# Changing a nanobody against Csm2

The target was the bacterial CRISPR system Cms protein Csm2.

Target sequence: MTVFNLWKDREKGLIDPLLFSETAEKFAREIGGEGKKGRNLNKGTQLRRFFDEIVRLQSQAKNDAEKWSNLLPYIHMLVSKAAYAEGRKLVSSSFVDLIKSGINQIETPRDLNVFTNFFESFMGFYKLYGPN

Starting nanobody, numbered sequentially along its chain: DVQLQASGGGSVQAGGSLRLSCVASQNIFDFNLMGWYRQVPGSQRERVALILRRFTDYAGSVEGRFTISRDNAKNSIYLQMNNLKPEDSAVYYCRAILKKEYWGQGTQVTVSS

Co-folded model of the target and the binder:
Amino acid sequence: MTVFNLWKDREKGLIDPLLFSETAEKFAREIGGEGKKGRNLNKGTQLRRFFDEIVRLQSQAKNDAEKWSNLLPYIHMLVSKAAYAEGRKLVSSSFVDLIKSGINQIETPRDLNVFTNFFESFMGFYKLYGPN
Amino acid sequence: DVQLQASGGGSVQAGGSLRLSCVASQNIFDFNLMGWYRQVPGSQRERVALILRRFTDYAGSVEGRFTISRDNAKNSIYLQMNNLKPEDSAVYYCRAILKKEYWGQGTQVTVSS
């Protein structure tokens, strides 16, 4: 199930106009709120591991465009990593759904760039709404 | 605690330019997210621009006309506003997020026809 859209119009290159602002803040508020109520749930350091990995994959894609087909499986592996973290009660199902929805929209390096920027905005707002 | 000082507002004719400044009391490199918002009396505060470490983001109504930037050495962010329109008239607030959110006191921008 898609819980947000990266694109308003992918073919025209039109990013969802609220993606990096209202949408990112909404998810930070929701997931951060769950983290404040749970023990060791949705800690900022835990979520940053996912962000750091996405940034690393984005950097690899920028450095060698011919690597894309080799990188795509590792991008999708983050869904498995999120599910594993959920099973260990380190992240909430809401965070897993965010990761699934974002990654399932990634087909090209341009999609990865948009998702990475969304994740950065989310982490920026998460500093406000997340657990200490 | 962090203080943000917004300045650079004023009155200008339509088509004109203004540059807003927001000076932080500490190193802005530490902030994860900074930005400019604006508010007209009777309306909710709306996003104008955000600046993060890797990218900037703009409201559709200002894209192409406004540019957000930062100068880490001066602990400042700026909003360069070109081709101003009467509908851009508002109080402009800077925002910064570290461990909590901080807002500047606002600077008035008035664009006359």

All structures and changes in binding described here were computed, not measured.

## Round 1: F55I and R95S

The binder's Phe55, in CDR2, lay against target Phe20, Asn117 and Glu120, while its Arg95, in CDR3, formed a salt bridge with target Glu25. The binder with F55I and R95S was predicted to bind far more weakly than the starting design, and no reliable pose emerged. Isoleucine lacks the flat ring and serine the positive charge, so either loss could have been responsible.

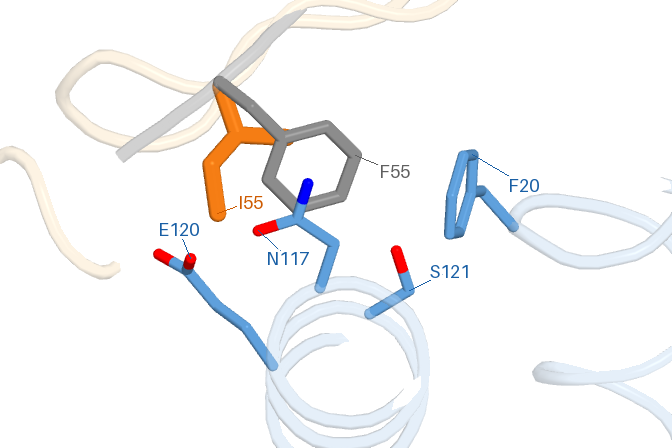
F55I overlaid on the earlier pose near target Phe20, Asn117 and Glu120, with the old side chain gray, the new one orange and target residues blue. Throughout, dashed lines are the polar contacts of just the one model drawn; the text counts only contacts that most of the models share.

## Round 2: I97L and K99V

In the binder's CDR3, Ile97 rested on target Phe125 and Leu128, and Lys99 grazed target Lys127 and Leu128. Together, I97L and K99V sharply decreased predicted affinity, leaving the binder's placement uncertain. Leucine is as hydrophobic as isoleucine but branches farther from the backbone, so shape may have mattered, although K99V could also have contributed.

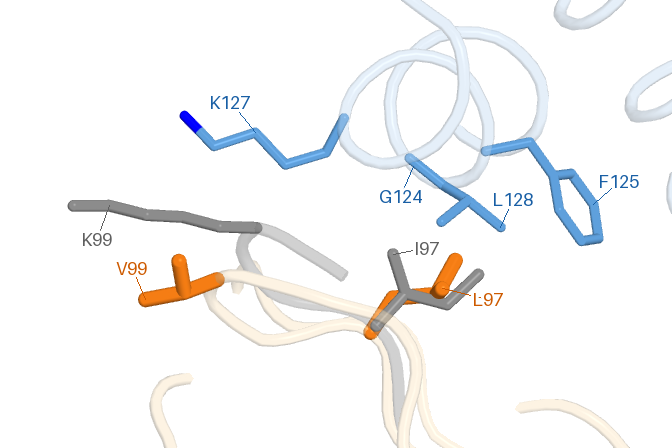
I97L and K99V overlaid on the earlier pose beside target Phe125, Lys127 and Leu128.

## Round 3: R53S, F55M and I97L

The binder's Arg53 hydrogen-bonded through its backbone to target Glu120, while Phe55 and Ile97 covered target Phe20 and Phe125, respectively. Honestly, the R53S/F55M/I97L mutant looked like a big step backward in the prediction. It had no dependable pose. Serine keeps the same backbone groups, which made the two hydrophobic replacements the likelier causes.

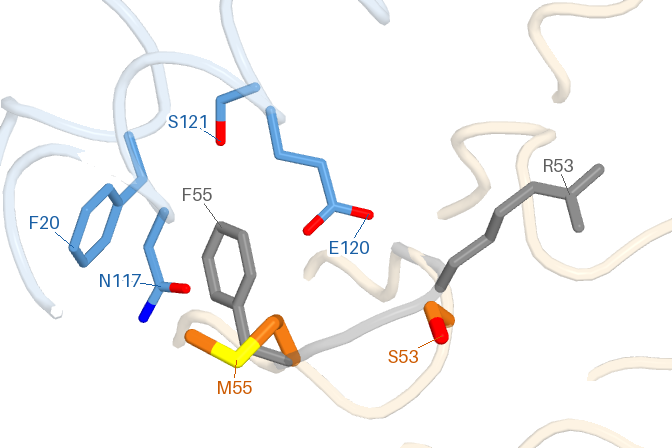
F55M and R53S overlaid on the earlier pose near target Phe20, Asn117 and Glu120.

## Round 4: N32H, L52G and R53P

The binder's Asn32, in CDR1, brushed target Gly124 and Lys127. Its Leu52 sat against target Glu120 and Ser121, next to Arg53 and its backbone bond. The binder with N32H, L52G and R53P was predicted to fall far short of the starting design, with no trustworthy pose. Glycine removes the side chain and proline the backbone NH, so both packing and loop shape may have suffered.

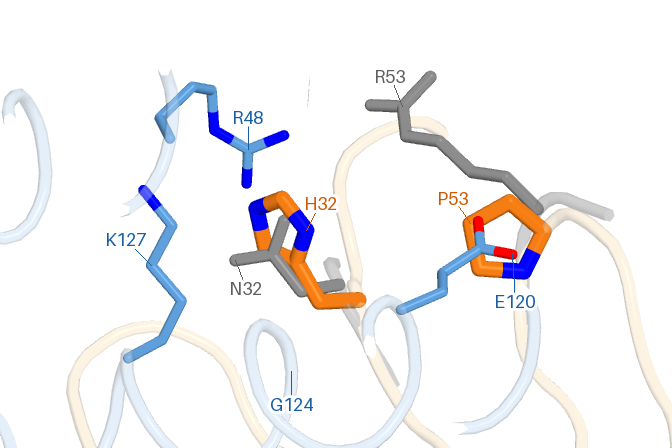
N32H and R53P with target Glu120, Gly124 and Lys127.

## Round 5: L50S and F55N

The binder's Leu50 and Phe55 covered Ser21 and Phe20, respectively, on a target loop. Within the binder, L50S and F55N greatly reduced computed affinity, and the model could not settle on a pose. Two smaller, polar side chains probably buried too little of this surface.

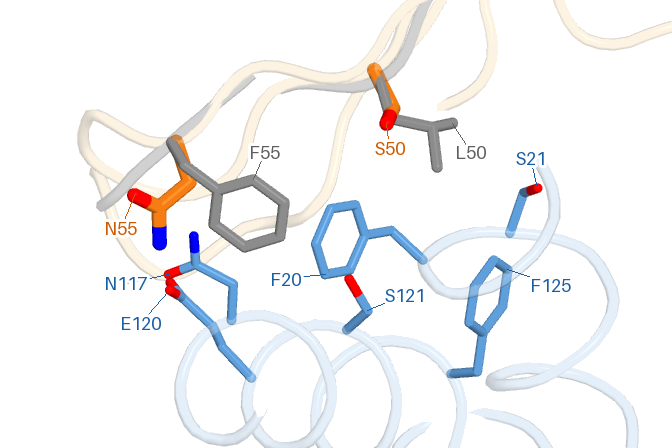
F55N and L50S overlaid on the earlier pose near target Phe20, Ser21 and Asn117.

## Round 6: N32F, F55L and I97V

The binder's Asn32 lay at the fringe by target Lys127, while Phe55 and Ile97 met target Phe20 and Phe125. The modelled N32F/F55L/I97V mutant looked like a major setback, and its contacts could not be assigned reliably. Leucine and valine kept positions 55 and 97 nonpolar but made both smaller, perhaps leaving gaps.

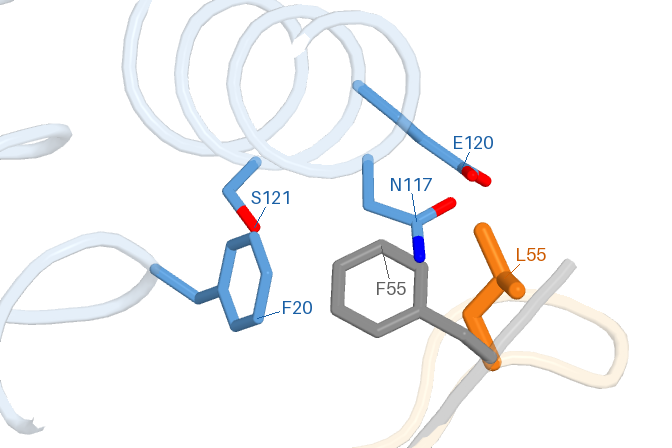
F55L overlaid on the earlier pose beside target Phe20, Asn117 and Glu120.

## Round 7: N32F, R53P and L98S

The binder's Asn32 and Leu98 made only glancing contact with target Lys127, and Arg53 had its backbone bond to target Glu120. The binder with N32F, R53P and L98S was predicted to outbind the starting design, and became the best design so far.

Its Phe32 now leaned on target Lys127, whose long hydrocarbon stem can suit a ring. Ser98 formed a backbone-to-backbone hydrogen bond with target Leu128, perhaps because the loop settled differently. Pro53 gave up the bond to target Glu120 and only grazed it. No single change could be credited, but N32F and R53P were evidently tolerable in this combination.

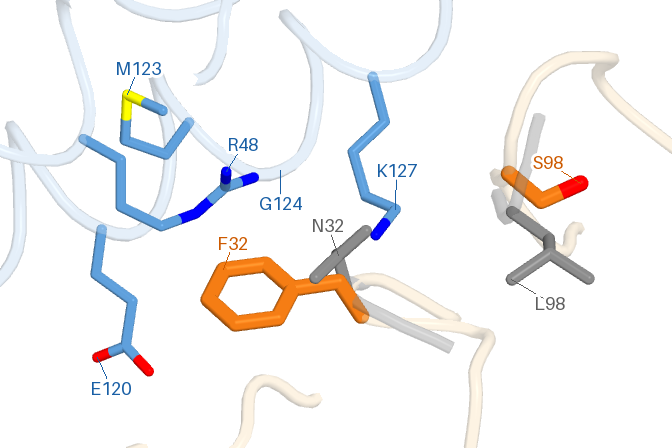
N32F and L98S with target Glu120, Gly124 and Lys127.

## Round 8: R54L and F55I

With those three changes carried forward, the binder's Arg54 lay against target Glu120 and hydrogen-bonded to it through the backbone. Phe55 still covered target Phe20. Introducing R54L and F55I caused a large drop in predicted affinity, with no reliable pose. The pair removed both the ring and a positive charge beside an acidic target residue, and either might have mattered.

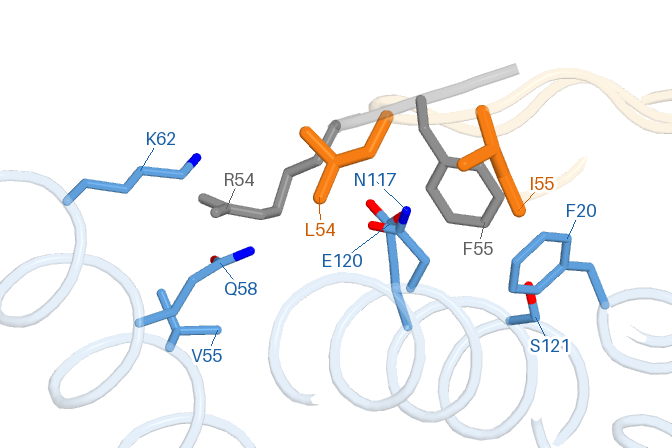
F55I and R54L near target Phe20, Val55 and Glu120.

## Round 9: F55M, D57A and R95K

The binder's Phe55 and Asp57 both touched target Phe20, and Arg95 paired with target Glu25. In the prediction, the F55M/D57A/R95K mutant looked like a long step backward, and its position on the target was unresolved. Packing around target Phe20 may have thinned. Lysine kept the charge at 95, but it has less reach and fewer hydrogen-bond donors than arginine.

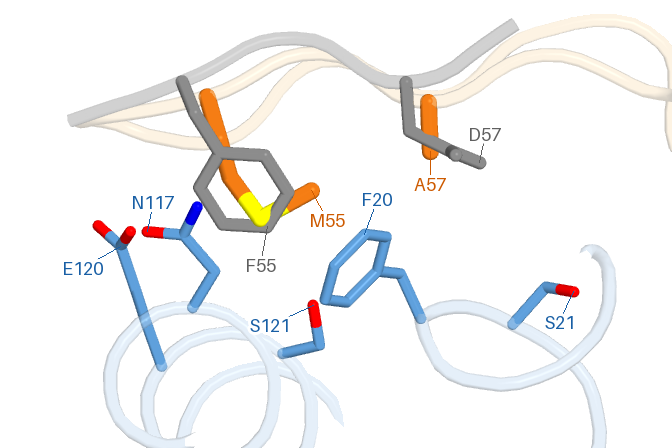
F55M and D57A beside target Phe20, Ser21 and Asn117.

## Round 10: P53R and I97L

The binder's Pro53 skimmed target Glu120, and Ile97 sat on target Phe125 and Leu128. The binder with P53R and I97L was predicted to underperform the best design so far by a wide margin. No dependable pose was found. Arg53 had been compatible with the starting pose, whereas Leu97 had appeared only in poorer variants, so suspicion fell mainly on I97L.

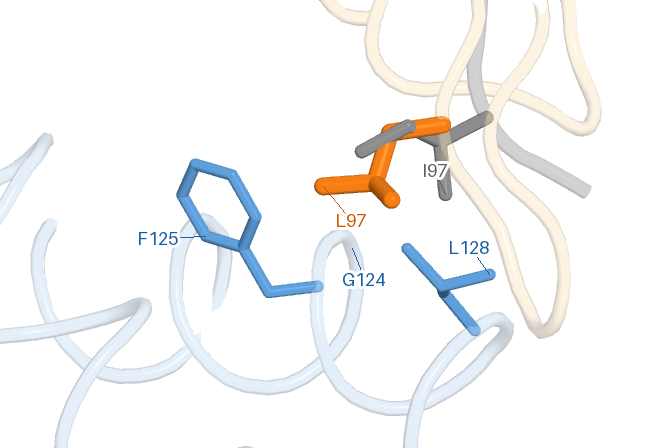
I97L overlaid on the earlier pose beside target Gly124, Phe125 and Leu128.

## Round 11: F32Y, L52E and K99D

The binder's Phe32 met target Lys127, Leu52 met target Glu120 and Ser121, and Lys99 brushed target Lys127, Leu128 and Asn132. The F32Y, L52E and K99D changes steeply lowered computed affinity and left the pose in doubt. Putting a glutamate beside target Glu120 could have caused repulsion, though the other changes were not ruled out.

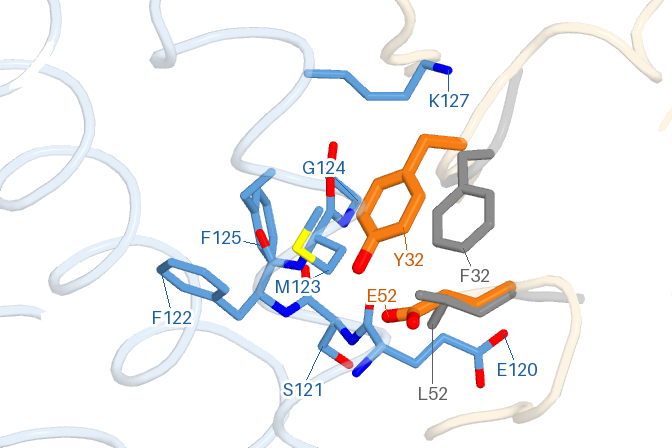
F32Y and L52E overlaid on the earlier pose near target Glu120, Ser121 and Lys127.

## Round 12: F32H, L52G and F55M

The binder's Phe32 rested on target Lys127, while Leu52 and Phe55 both contacted target Glu120. Honestly, the F32H/L52G/F55M mutant looked much worse in the model.

Its His32 kept the contact with target Lys127, and Met55 lay on target Phe20 and Asn117, with a backbone bond to Glu120. Gly52 made no lasting contact. Elsewhere, binder Leu33 reached target Ser121, Leu50 reached target Phe125, and framework Arg47 gained a salt bridge with target Glu22. These additions apparently could not offset the lost leucine and phenylalanine packing.

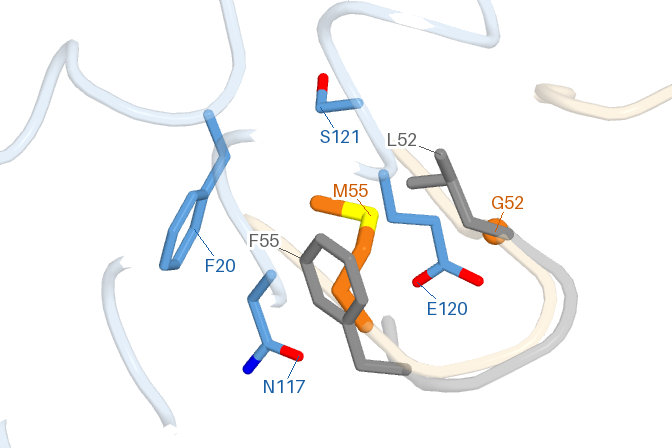
F55M and L52G with target Phe20, Glu120 and Ser121.

## Round 13: P53Y and F55S

The binder's Pro53 lightly touched target Glu120, and Phe55 spanned target Phe20, Asn117 and Glu120. The binder with P53Y and F55S was expected to bind much more weakly than the best design so far, and could not be placed reliably. A ring at 53 seemingly could not substitute for the one at 55.

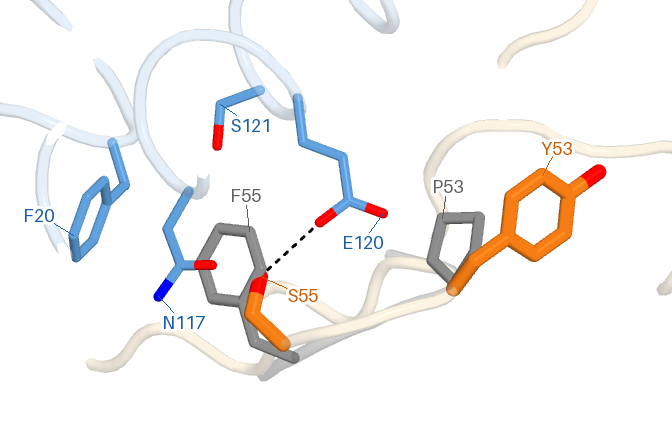
F55S and P53Y near target Phe20, Asn117 and Glu120.

## Round 14: F55Y and K99Y

The binder's Phe55 lay between the target's Phe20 loop and Asn117 helix, while Lys99 grazed target Lys127, Leu128 and Asn132. Within the binder, F55Y and K99Y greatly decreased predicted affinity, with no trustworthy pose. Tyrosine kept the ring at 55, so its hydroxyl may have fitted poorly, or the bulk at 99 may have been responsible.

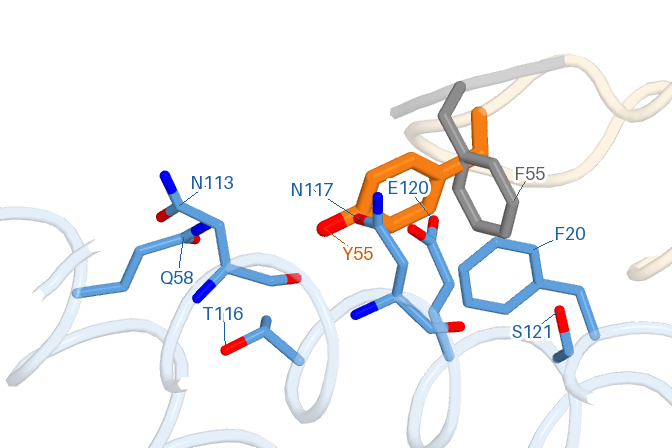
F55Y overlaid on the earlier pose near target Phe20, Asn117 and Glu120.

## Round 15: F55W, I97T and E101Q

The binder's Phe55 covered target Phe20, and its Ile97 and Glu101 both lay against target Leu128. The modelled F55W/I97T/E101Q mutant looked like another large step backward, again without a settled pose. Tryptophan may have been too bulky, and threonine too small and polar for a hydrophobic patch. The effect of E101Q could not be separated.

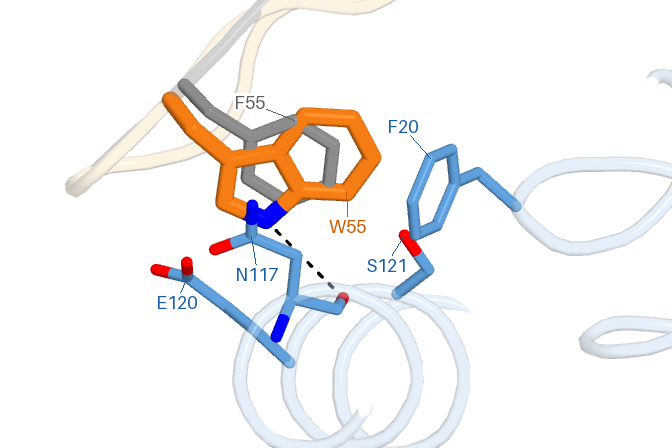
F55W beside target Phe20, Asn117 and Glu120.

## Round 16: F32I and L33V

In the binder's CDR1, Phe32 leaned on target Lys127, and Leu33 on target Gly124 and Phe125. The binder with F32I and L33V was predicted to outbind the best design so far, and took its place.

Its Ile32 now sat on target Gly124, Val33 kept leucine's contacts, and Pro53 settled against target Glu120. Glycine leaves the helix surface exposed, so these more compact side chains may have allowed a closer approach. Neither change was tested alone.

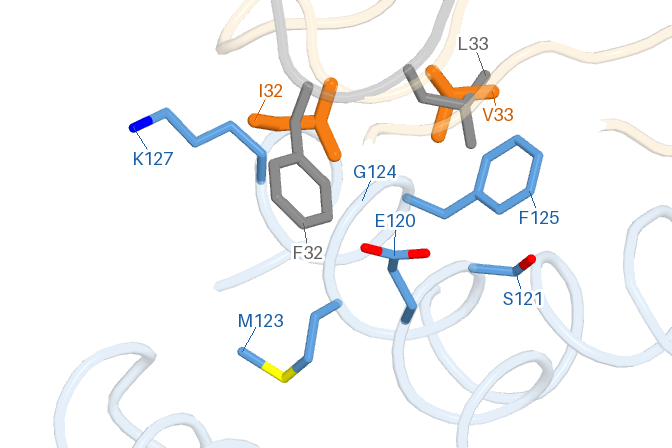
L33V and F32I with target Gly124, Phe125 and Lys127.

## Round 17: I32H, L52A and K100R

In this updated binder, Ile32 covered target Gly124, Leu52 lay on target Glu120 and Ser121, and Lys100 brushed target Leu128. The I32H, L52A and K100R changes sharply reduced computed affinity.

The binder's His32 touched target Gly124 and Lys127, and Arg100 stayed peripheral, but Ala52 hardly reached target Glu120. Binder Phe55 gained target Ser121, while Val33 lost target Phe125. Shortening residue 52 plausibly loosened the fit along the helix.

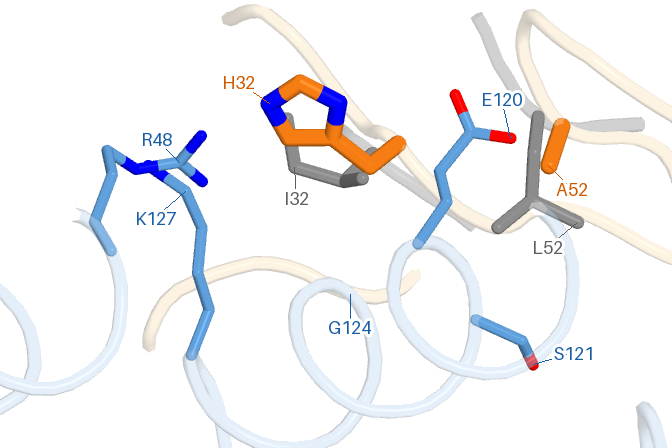
I32H and L52A with target Glu120, Ser121, Gly124 and Lys127.

## Round 18: I32V and L52V

The binder's Ile32 rested on target Gly124, and Leu52 on target Glu120 and Ser121. The I32V/L52V mutant looked like a step backward in the prediction, though a smaller one than in round 17.

Its Val32 contacted target Gly124 and Lys127, but Val52 only skimmed target Glu120 and Ser121, and Pro53 no longer pressed against target Glu120. Valine was probably too short to do leucine's job at 52.

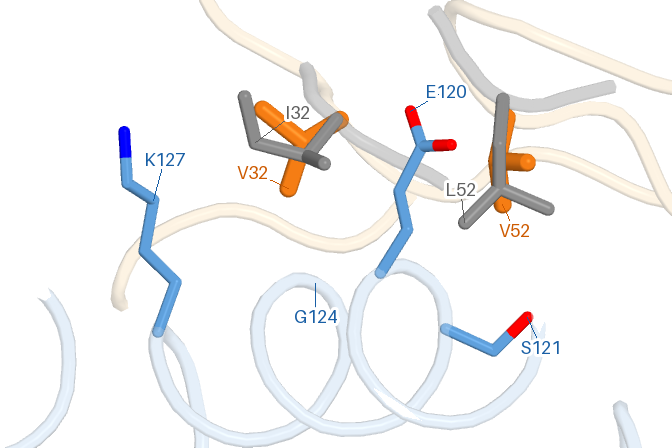
I32V and L52V with target Glu120, Ser121, Gly124 and Lys127.

## What this target wants from a binder

The best design overall came from round 16 and differed from the start by N32I, L33V, R53P and L98S. It was predicted to bind far better than the starting nanobody, with a confidently modelled interface.

Final sequence: DVQLQASGGGSVQAGGSLRLSCVASQNIFDFIVMGWYRQVPGSQRERVALILPRFTDYAGSVEGRFTISRDNAKNSIYLQMNNLKPEDSAVYYCRAISKKEYWGQGTQVTVSS

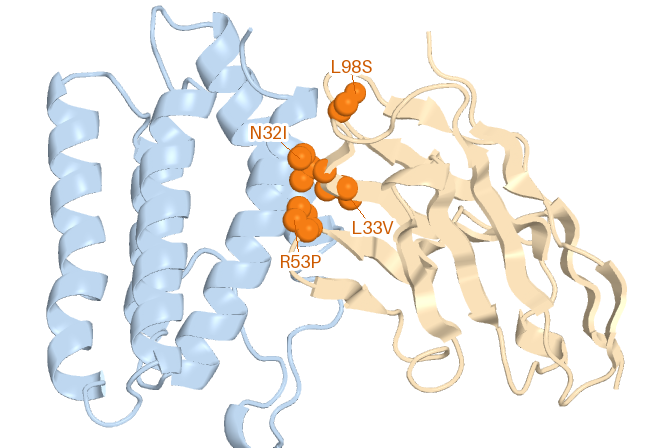
The final complex, with the target pale blue, the binder pale orange and the side chains that differ from the start as orange spheres.

The predictions favored close nonpolar packing along the target helix from Asn117 to Leu128. On the binder, that meant phenylalanine at 55, bridging to target Phe20, leucine at 52 against target Glu120 and Ser121, and isoleucine at 97 on target Phe125 and Leu128. Every variant that replaced one of these fared worse, although each also carried other changes. Compact, branched Ile32 and Val33 were favored as a pair over target Gly124, and Pro53 and Ser98 were retained, the latter with a backbone bond to target Leu128.

Polar contacts completed the modelled interface. Binder Arg54 and Arg95 formed salt bridges with target Glu120 and Glu25, respectively, and Arg47 hydrogen-bonded to target Ser21 and the Pro17 backbone. Binder Leu50, Asp57 and Glu101 added packing on target Ser21, Phe20 and Leu128, respectively.

The predictions argued against shortening or charging residue 52, removing the salt-bridging arginines, or assuming that a similar side chain could stand in at 55 or 97.